# Shaping a nanobody against a PIN family toxin

The target was a putative PIN family toxin from a Chloroflexota toxin-antitoxin system, possibly one domain of a larger protein.

Target sequence: MIVVLDTSVIISALLSAEGPPAQIIDLWEAGVFDVAISTPLLDELKRALDYPQVKKFQKMTPDEINTLLGRWSTLSVYVEPEVALEVVEDDPDDNRVLECAVAAKANYIISGDKHLLDLGEYRGIEVLPPAGFIVLLSL

Starting nanobody sequence: DVQLQESGGGLVQAGGSLRLSCAASGSILDFALVGWWRQAPGKEREFVARIRRGESPELADSVKGRFTISIDSAENTLALQMNRLKPEDTAVYYCFAFKLKIYWGQGTQVTVSS

Predicted starting complex, target first:
């Protein structure tokens, strides 16, 4: 099972140890599913970690964050999208998520973003909110 | 709420064995996933072993051939048999169980002396 996590899901997991985003990260680290990432998504994650509103609430030092990103890099399935997509007109970053998912032949995209959730599905790739993915994994 | 209680940790010499148990307040077979994590002092937490409902057990590469995970349905416990222990196996071992939420035990200390 191959999954793409929207950047906001990863950020939510870092800001709170409870709730579906944090549980999804724990299950990933337990080998329950594979997570695909691309260079654009990794770059987006690194930028998001530097936002003032994120830095204000995160508890980790820069060294701890770098160690965590190194571990996630080791666990990740890396893909390089070759096709630019323009499926979501209002949010180019959502198209980077779709491109990664297509390149990885992912089963799921996990996002809380309204634009991605409103798609529901793209080319056989199902879009789920974090709570919905937790329910799926519990079946 | 599910309660998980680990037991069987302790001090053991390198090459020795320990058996960890995890007792659950609900039926262990009702979880989609059960398993063991560990965390050594100053290190990142690490997956050790899991049983997913309907699947064969899976172990981390670092413990394959040395550790065995099993469910004792009669005792309603999850077990981790640890053989040929090494100093690098020294850690706090946590039981975990998943159904709609991840439940964690309190942890049991395993110390392997050289």
């Amino acid at each position: 099972m191959i999954v793409v996590l929207d950047t906001s899901v990863i950020i939510s997991a870092l800001l709170s140890a409870e709730g579906p985003p944090a549980q999804i990260i724990d299950l990933w680290e337990a080998g329950v599913f594979d997570v695909a990432i691309s260079t654009p998504l990794l770059d987006e994650l690194k930028r998001a970690l530097d936002y003032p509103q994120v830095k204000k609430f995160q508890k980790m030092t820069p060294d701890e964050i770098n160690t965590l990103l190194g571990r996630w890099s080791t666990l990740s399935v890396y893909v390089e999208p070759e096709v630019a997509l323009e499926v979501v007109e209002d949010d180019p970053d959502d198209n980077r998520v779709l491109e990664c998912a297509v390149a990885a032949k992912a089963n799921y995209i996990i996002s809380g973003d309204k634009h991605l959730l409103d798609l529901g599905e793209y080319r056989g790739i199902e879009v789920l909110p974090p709570a919905g993915f937790i329910v799926l994994l519990s079946l | 709420d599910v309660q998980l209680q680990e037991s069987g940790g302790g001090l053991v010499q390198a090459g020795g064995s320990l058996r960890l148990s995890c007792a659950a307040s609900g039926s262990i077979l009702d979880f989609a996933l059960v398993g063991w994590w560990r965390q050594a002092p100053g290190k990142e937490r690490e997956f050790v072993a899991r049983i997913r409902r309907g699947e064969s057990p899976e172990l981390a590469d670092s413990v394959k051939g040395r550790f065995t995970i099993s469910i004792d349905s009669a005792e309603n416990t999850l077990a981790l048999q640890m053989n040929r222990l090494k100093p690098e196996d020294t850690a706090v071992y946590y039981c975990f169980a998943f159904k709609l939420k991840i439940y964690w035990g309190q942890g049991t200390q395993v110390t392997v002396s050289s």

The site centred on two stretches of the target: Gln23 to Val32, a helix running into a loop, and the largely hydrophobic C-terminal end, Ile134 to Leu139. Numbering is sequential along each chain and follows no antibody scheme.

All structures and binding effects here were computed by a model, and none was measured. Each mutant was built from and compared with the reference, the best design up to that point.

## CDR2 and CDR3 across the site

Carrying Arg50 to Tyr and Ile102 to Tyr, the nanobody was predicted to bind more weakly than the starting reference. Its Arg50 had hydrogen-bonded to the backbone of target Gly31, while Ile102 lay against target Gln23 and Leu27. The mutant could not be placed reliably. Either bulky ring might have fitted poorly, but their effects could not be separated.

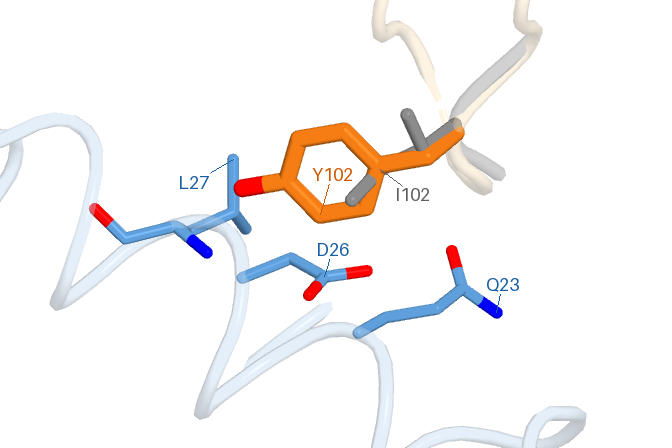
Ile102 to Tyr, overlaid on the reference pose near Gln23, Asp26 and Leu27, with the old side chain gray, the new one orange and target residues blue. Throughout, dashed lines are the polar contacts of just the one model drawn; the text counts only contacts that most of the models share.

With Leu100 to Ile in CDR3, the modelled grip loosened sharply. The leucine had rested against target Val135 and Ser138, its backbone hydrogen-bonding to the serine. Isoleucine is equally greasy but branches closer to the backbone, which may have disturbed that arrangement; no dependable pose emerged.

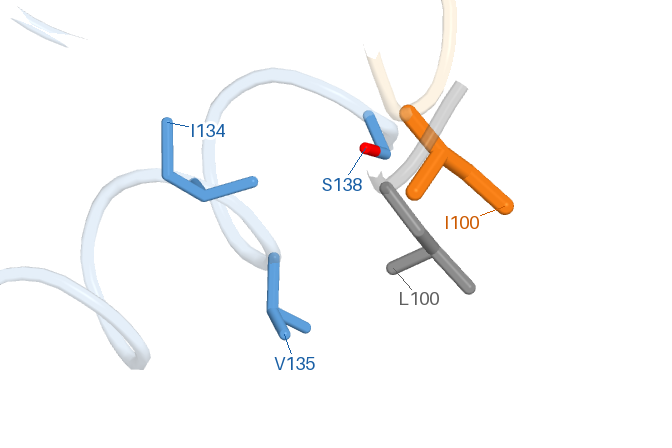
Leu100 to Ile beside target Ile134, Val135 and Ser138.

Leu100 to Ala seemed to diminish predicted affinity greatly, again leaving the pose uncertain. Alanine could still offer the backbone bond, so the likelier problem was a methyl group too short to cover target Val135.

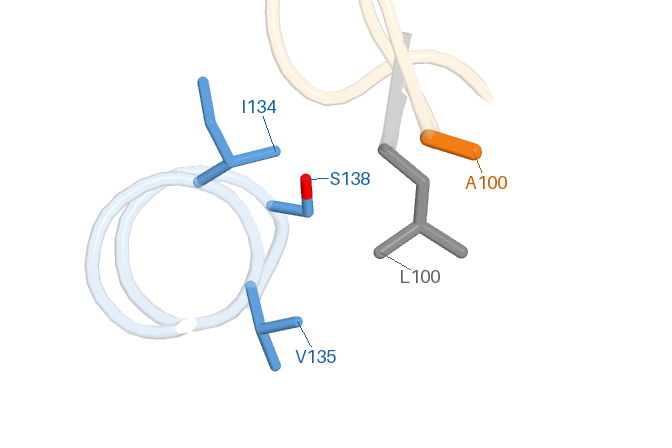
Leu100 to Ala, overlaid on the reference pose near target Ile134, Val135 and Ser138.

The Arg52 to Trp mutant lost much of its predicted affinity. This CDR2 arginine had both leaned on target Val32 and hydrogen-bonded to its backbone. A rigid indole may have been unable to do both jobs in this setting, though the model gave no trustworthy pose to check.

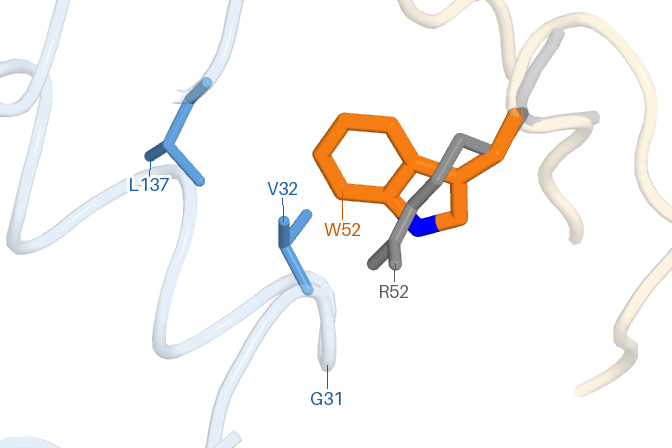
Arg52 to Trp, overlaid on the reference pose near target Gly31, Val32 and Leu137.

With Arg50 to Ile, the nanobody was expected to be a far weaker binder, and its position became unclear. Isoleucine's side chain cannot donate a hydrogen bond to target Gly31. Together with the earlier tyrosine, this suggested that the exposed loop backbone suited a long, flexible donor.

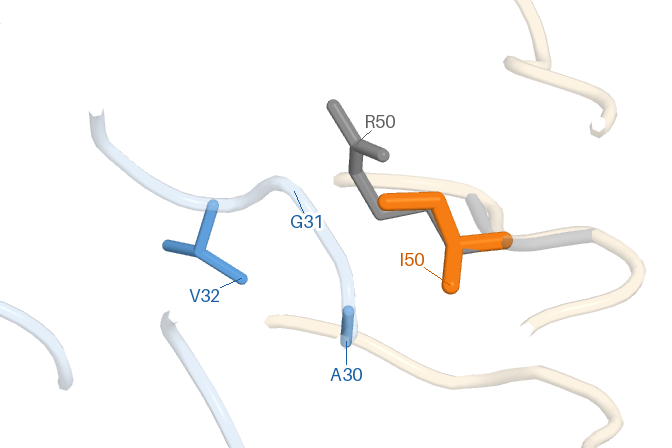
Arg50 to Ile, overlaid on the reference pose near target Ala30, Gly31 and Val32.

The computed hold slackened greatly with Phe98 to Tyr and Lys101 to Asp, both in CDR3. Phe98 had nestled among target Leu27, Ile134, Leu137 and Ser138, whereas Lys101 only grazed Gln23. Burying a hydroxyl could be costly, as could bringing an acid toward the target's acidic helix. With paired mutations and no firm pose, neither could be singled out.

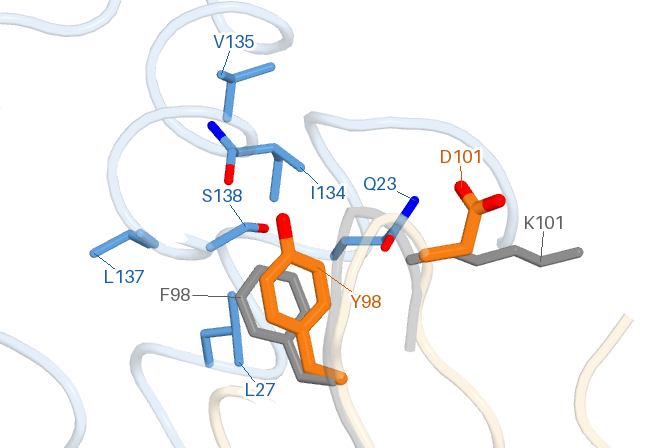
Phe98 to Tyr and Lys101 to Asp, overlaid on the reference pose near target Gln23, Leu27, Ile134, Val135, Leu137 and Ser138.

Arg52 to Phe appeared to cut modelled affinity steeply, with no settled placement. Phenylalanine cannot supply arginine's hydrogen bond to target Val32, and in the starting design neither aromatic ring seemed able to compensate.

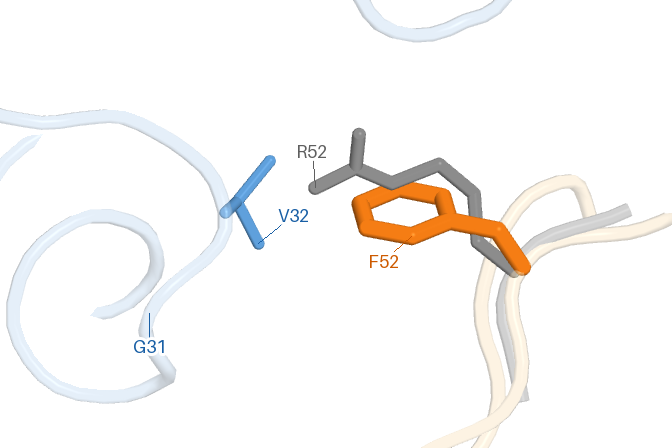
Arg52 to Phe, overlaid on the reference pose near target Gly31 and Val32.

## The rim of the interface

The mutant combining Ala32 to Leu and Phe96 to Arg shed a large share of its predicted affinity. Ala32, in CDR1, had touched target Ser138, and Phe96, in CDR3, had brushed target Ala30. Crowding by leucine or a partly buried arginine charge could have been responsible, but the unresolved pose left this open.

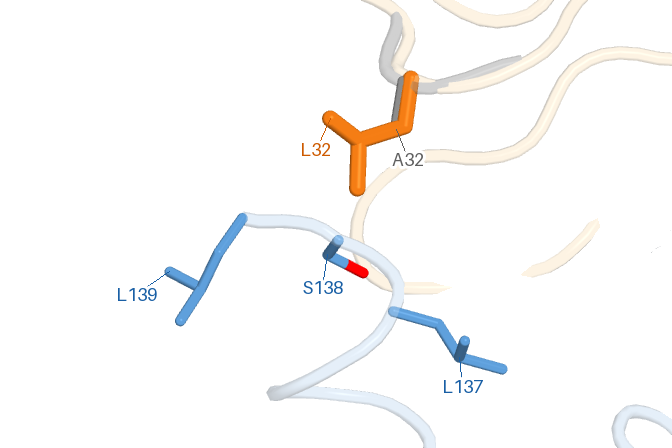
Ala32 to Leu near target Leu137, Ser138 and Leu139.

Carrying Glu58 to Lys, the nanobody was predicted to bind far more strongly, and it became the reference. The CDR2 glutamate had made no lasting contact, whereas lysine reached target Gly31. Nanobody Phe47 also met target Glu29, while Trp37 left Ala30 and Arg50 stopped leaning on Gly31. The charge reversal plausibly suited a site bearing Asp26 and Glu29, although Lys58 formed no salt bridge.

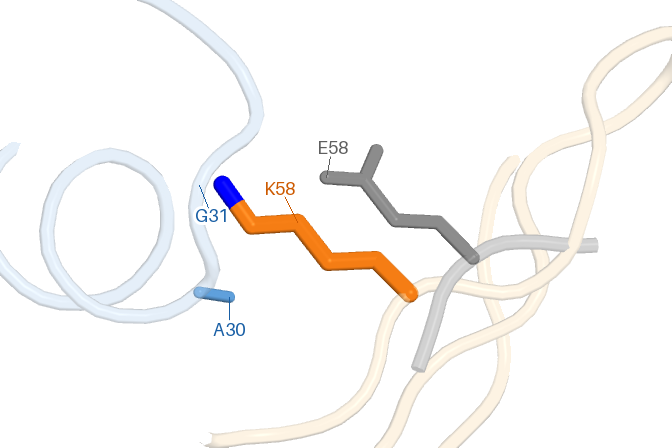
Glu58 to Lys beside target Ala30 and Gly31.

Under Lys58 to Asn and Lys101 to Gly, the predicted grip loosened drastically and no clear pose remained. Lys58 had reached target Gly31, and Lys101 had skimmed Gln23. The pair removed positive charge, shortened side chains and probably made CDR3 floppier, any of which might have mattered.

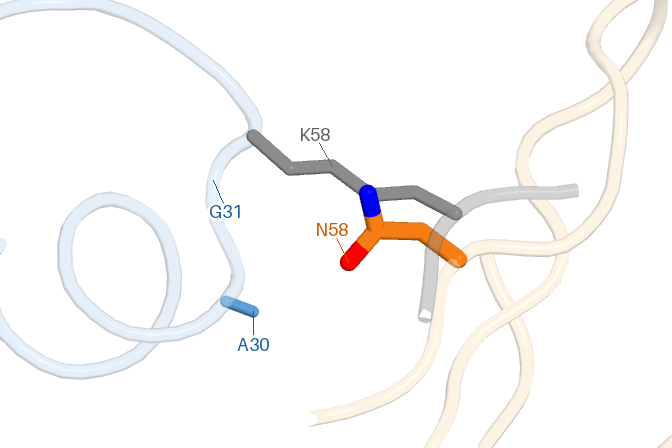
Lys58 to Asn near target Ala30 and Gly31.

Ala32 to Pro seemed to leave computed affinity intact, and the reference stayed as it was. Alanine's contact with target Ser138 faded to a light touch with proline, suggesting that it contributed little.

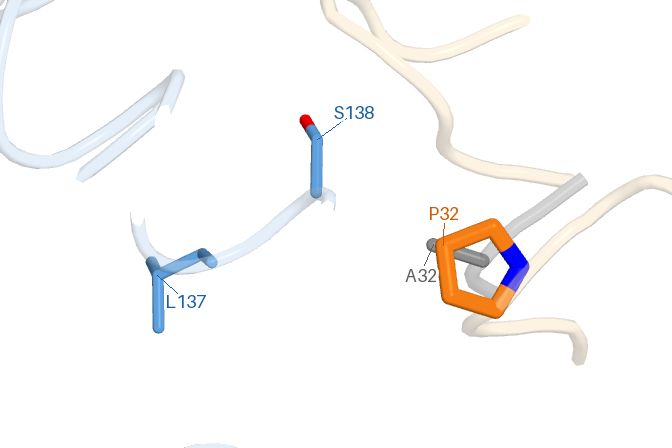
Ala32 to Pro beside target Leu137 and Ser138.

## Around the target's Val32 and Leu27

The Arg52 to Trp mutant, now built with Lys58, lost predicted affinity. Tryptophan kept the contact with target Val32 but lacked the hydrogen bond that arginine made in this reference, to the Leu137 backbone. Nanobody Arg53 took up that bond. However, Ala32, Phe47 and Lys58 parted from target Ser138, Glu29 and Gly31, respectively, hinting that the ring shifted the fit.

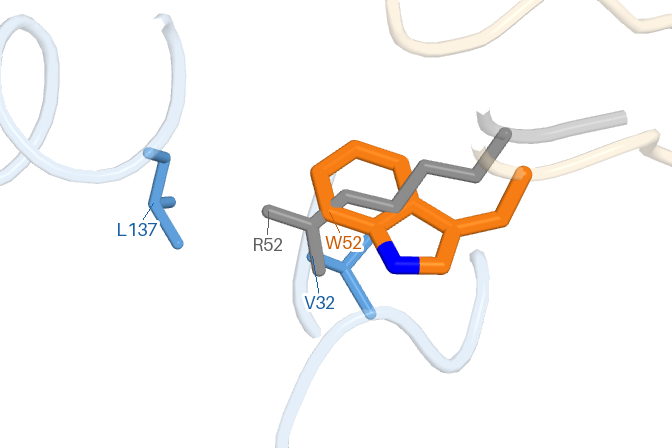
Arg52 to Trp beside target Val32 and Leu137.

With Ile102 to Leu, the nanobody was probably a weaker binder in the model. Isoleucine had spanned target Gln23, Asp26 and Leu27. Leucine retained its backbone hydrogen bond to Gln23, but otherwise lay only against Asp26. Nanobody Phe47 also left Glu29, and Arg50 lost a bond to the Ala30 backbone. Branch position apparently mattered on this helix.

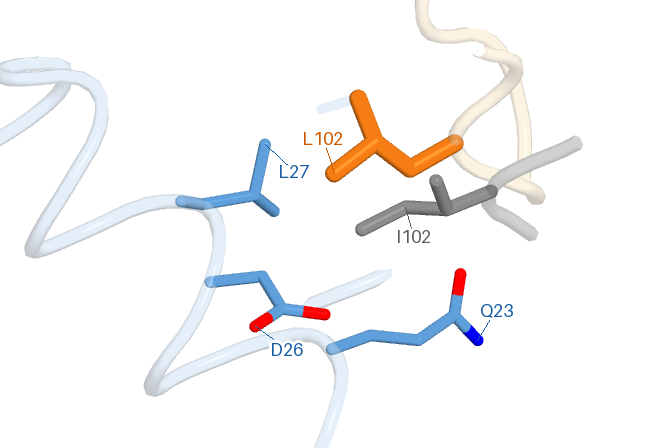
Ile102 to Leu beside target Gln23, Asp26 and Leu27.

With Ala32 to Pro and Arg52 to Trp together, the modelled grip tightened, making this the new reference. Pro32 had no steady target contact, and Phe98 slipped off target Ser138. Trp52 lay against target Val32 without arginine's bond to Leu137, while Arg53 hydrogen-bonded to the backbones of Leu137 and Leu139.

Separately, the proline had been neutral and the tryptophan harmful, so the gain belonged to the combination. Proline may have shaped CDR1 to accommodate the ring, though the contacts did not establish that.

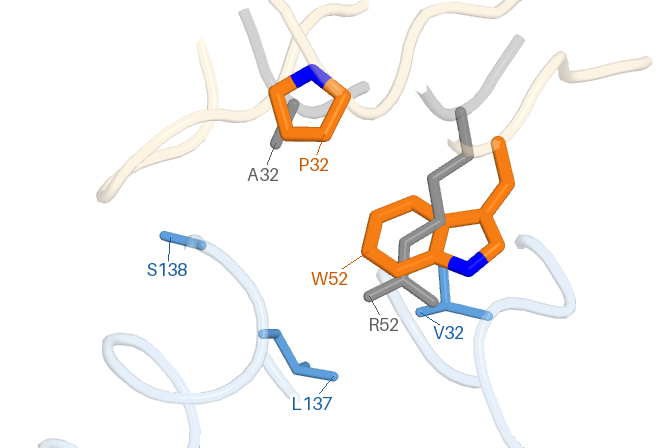
Arg52 to Trp and Ala32 to Pro near target Val32, Leu137 and Ser138.

Trp52 to Phe appeared to preserve predicted affinity, so the reference kept tryptophan. The smaller ring still met target Val32, and nanobody Pro32 and Phe98 gained contact with Ser138. With Lys58 and Pro32 present, either aromatic evidently served.

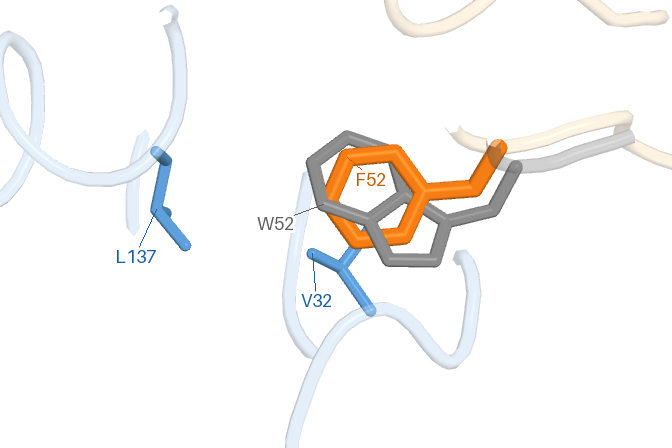
Trp52 to Phe beside target Val32 and Leu137.

The Ile102 to Val mutant gave up predicted affinity. Valine kept the backbone bond and contact with target Gln23 but no longer reached Asp26 or Leu27, and nanobody Phe47 left Glu29. Since leucine had also fallen short, this position seemed to need both isoleucine's branching and its length.

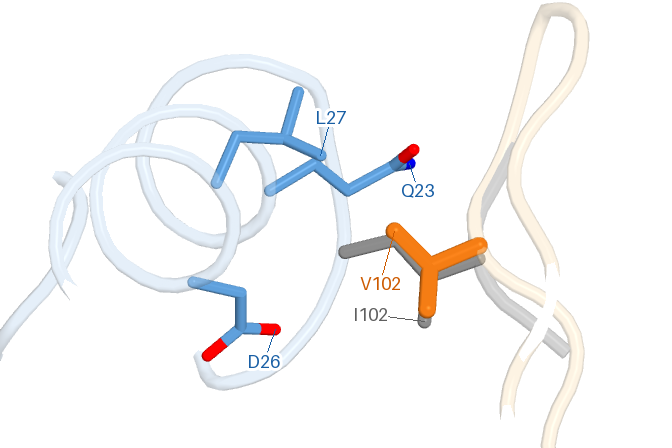
Ile102 to Val beside target Gln23, Asp26 and Leu27.

## The target's C-terminal helix

Carrying Leu100 to Phe, the nanobody was computed to be a stronger binder and replaced the reference. Phenylalanine kept leucine's contacts with target Val135 and Ser138, including the backbone hydrogen bond, and nanobody Trp52 now also met Leu137. The broad ring probably covered the helix more fully. Like leucine, and unlike isoleucine or alanine in the starting design, it offered bulk without branching next to the backbone.

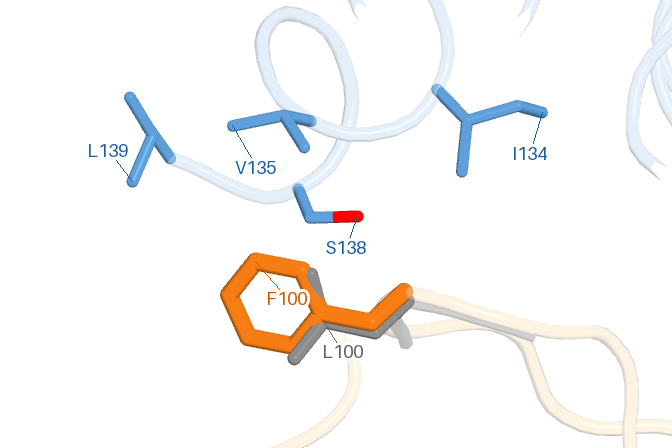
Leu100 to Phe beside target Ile134, Val135, Ser138 and Leu139.

## What this target wants

The best design carried Ala32 to Pro, Arg52 to Trp, Glu58 to Lys and Leu100 to Phe. It had a confidently modelled interface and was predicted to bind far better than the start.

Final sequence: DVQLQESGGGLVQAGGSLRLSCAASGSILDFPLVGWWRQAPGKEREFVARIWRGESPKLADSVKGRFTISIDSAENTLALQMNRLKPEDTAVYYCFAFKFKIYWGQGTQVTVSS

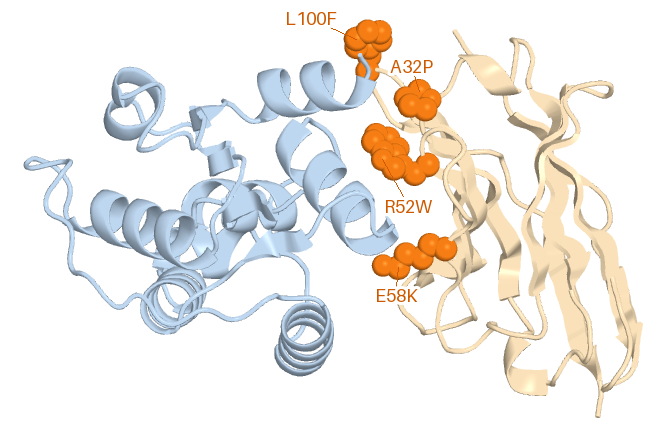
The final complex, with the target pale blue, the nanobody pale orange and side chains differing from the start as orange spheres.

The predictions favored a hydrophobic CDR3: Phe98 against target Leu27, Ile134 and Leu137, Phe100 over Val135 and Ser138, and Ile102 along Gln23, Asp26 and Leu27. In CDR2 they favored long, basic side chains, with Lys58 at target Gly31 and Arg50 and Arg53 bonding to backbone at the loop and C-terminus. Nanobody Trp37, Phe47 and Arg45, never mutated, lined the acidic helix, with Arg45 salt-bridged to target Asp26.

The predictions argued against glutamate at nanobody position 58, isoleucine at 50, alanine or isoleucine at 100, and leucine or valine at 102. They supported tryptophan or phenylalanine at 52, against target Val32, only when Pro32 accompanied it in the Lys58 background.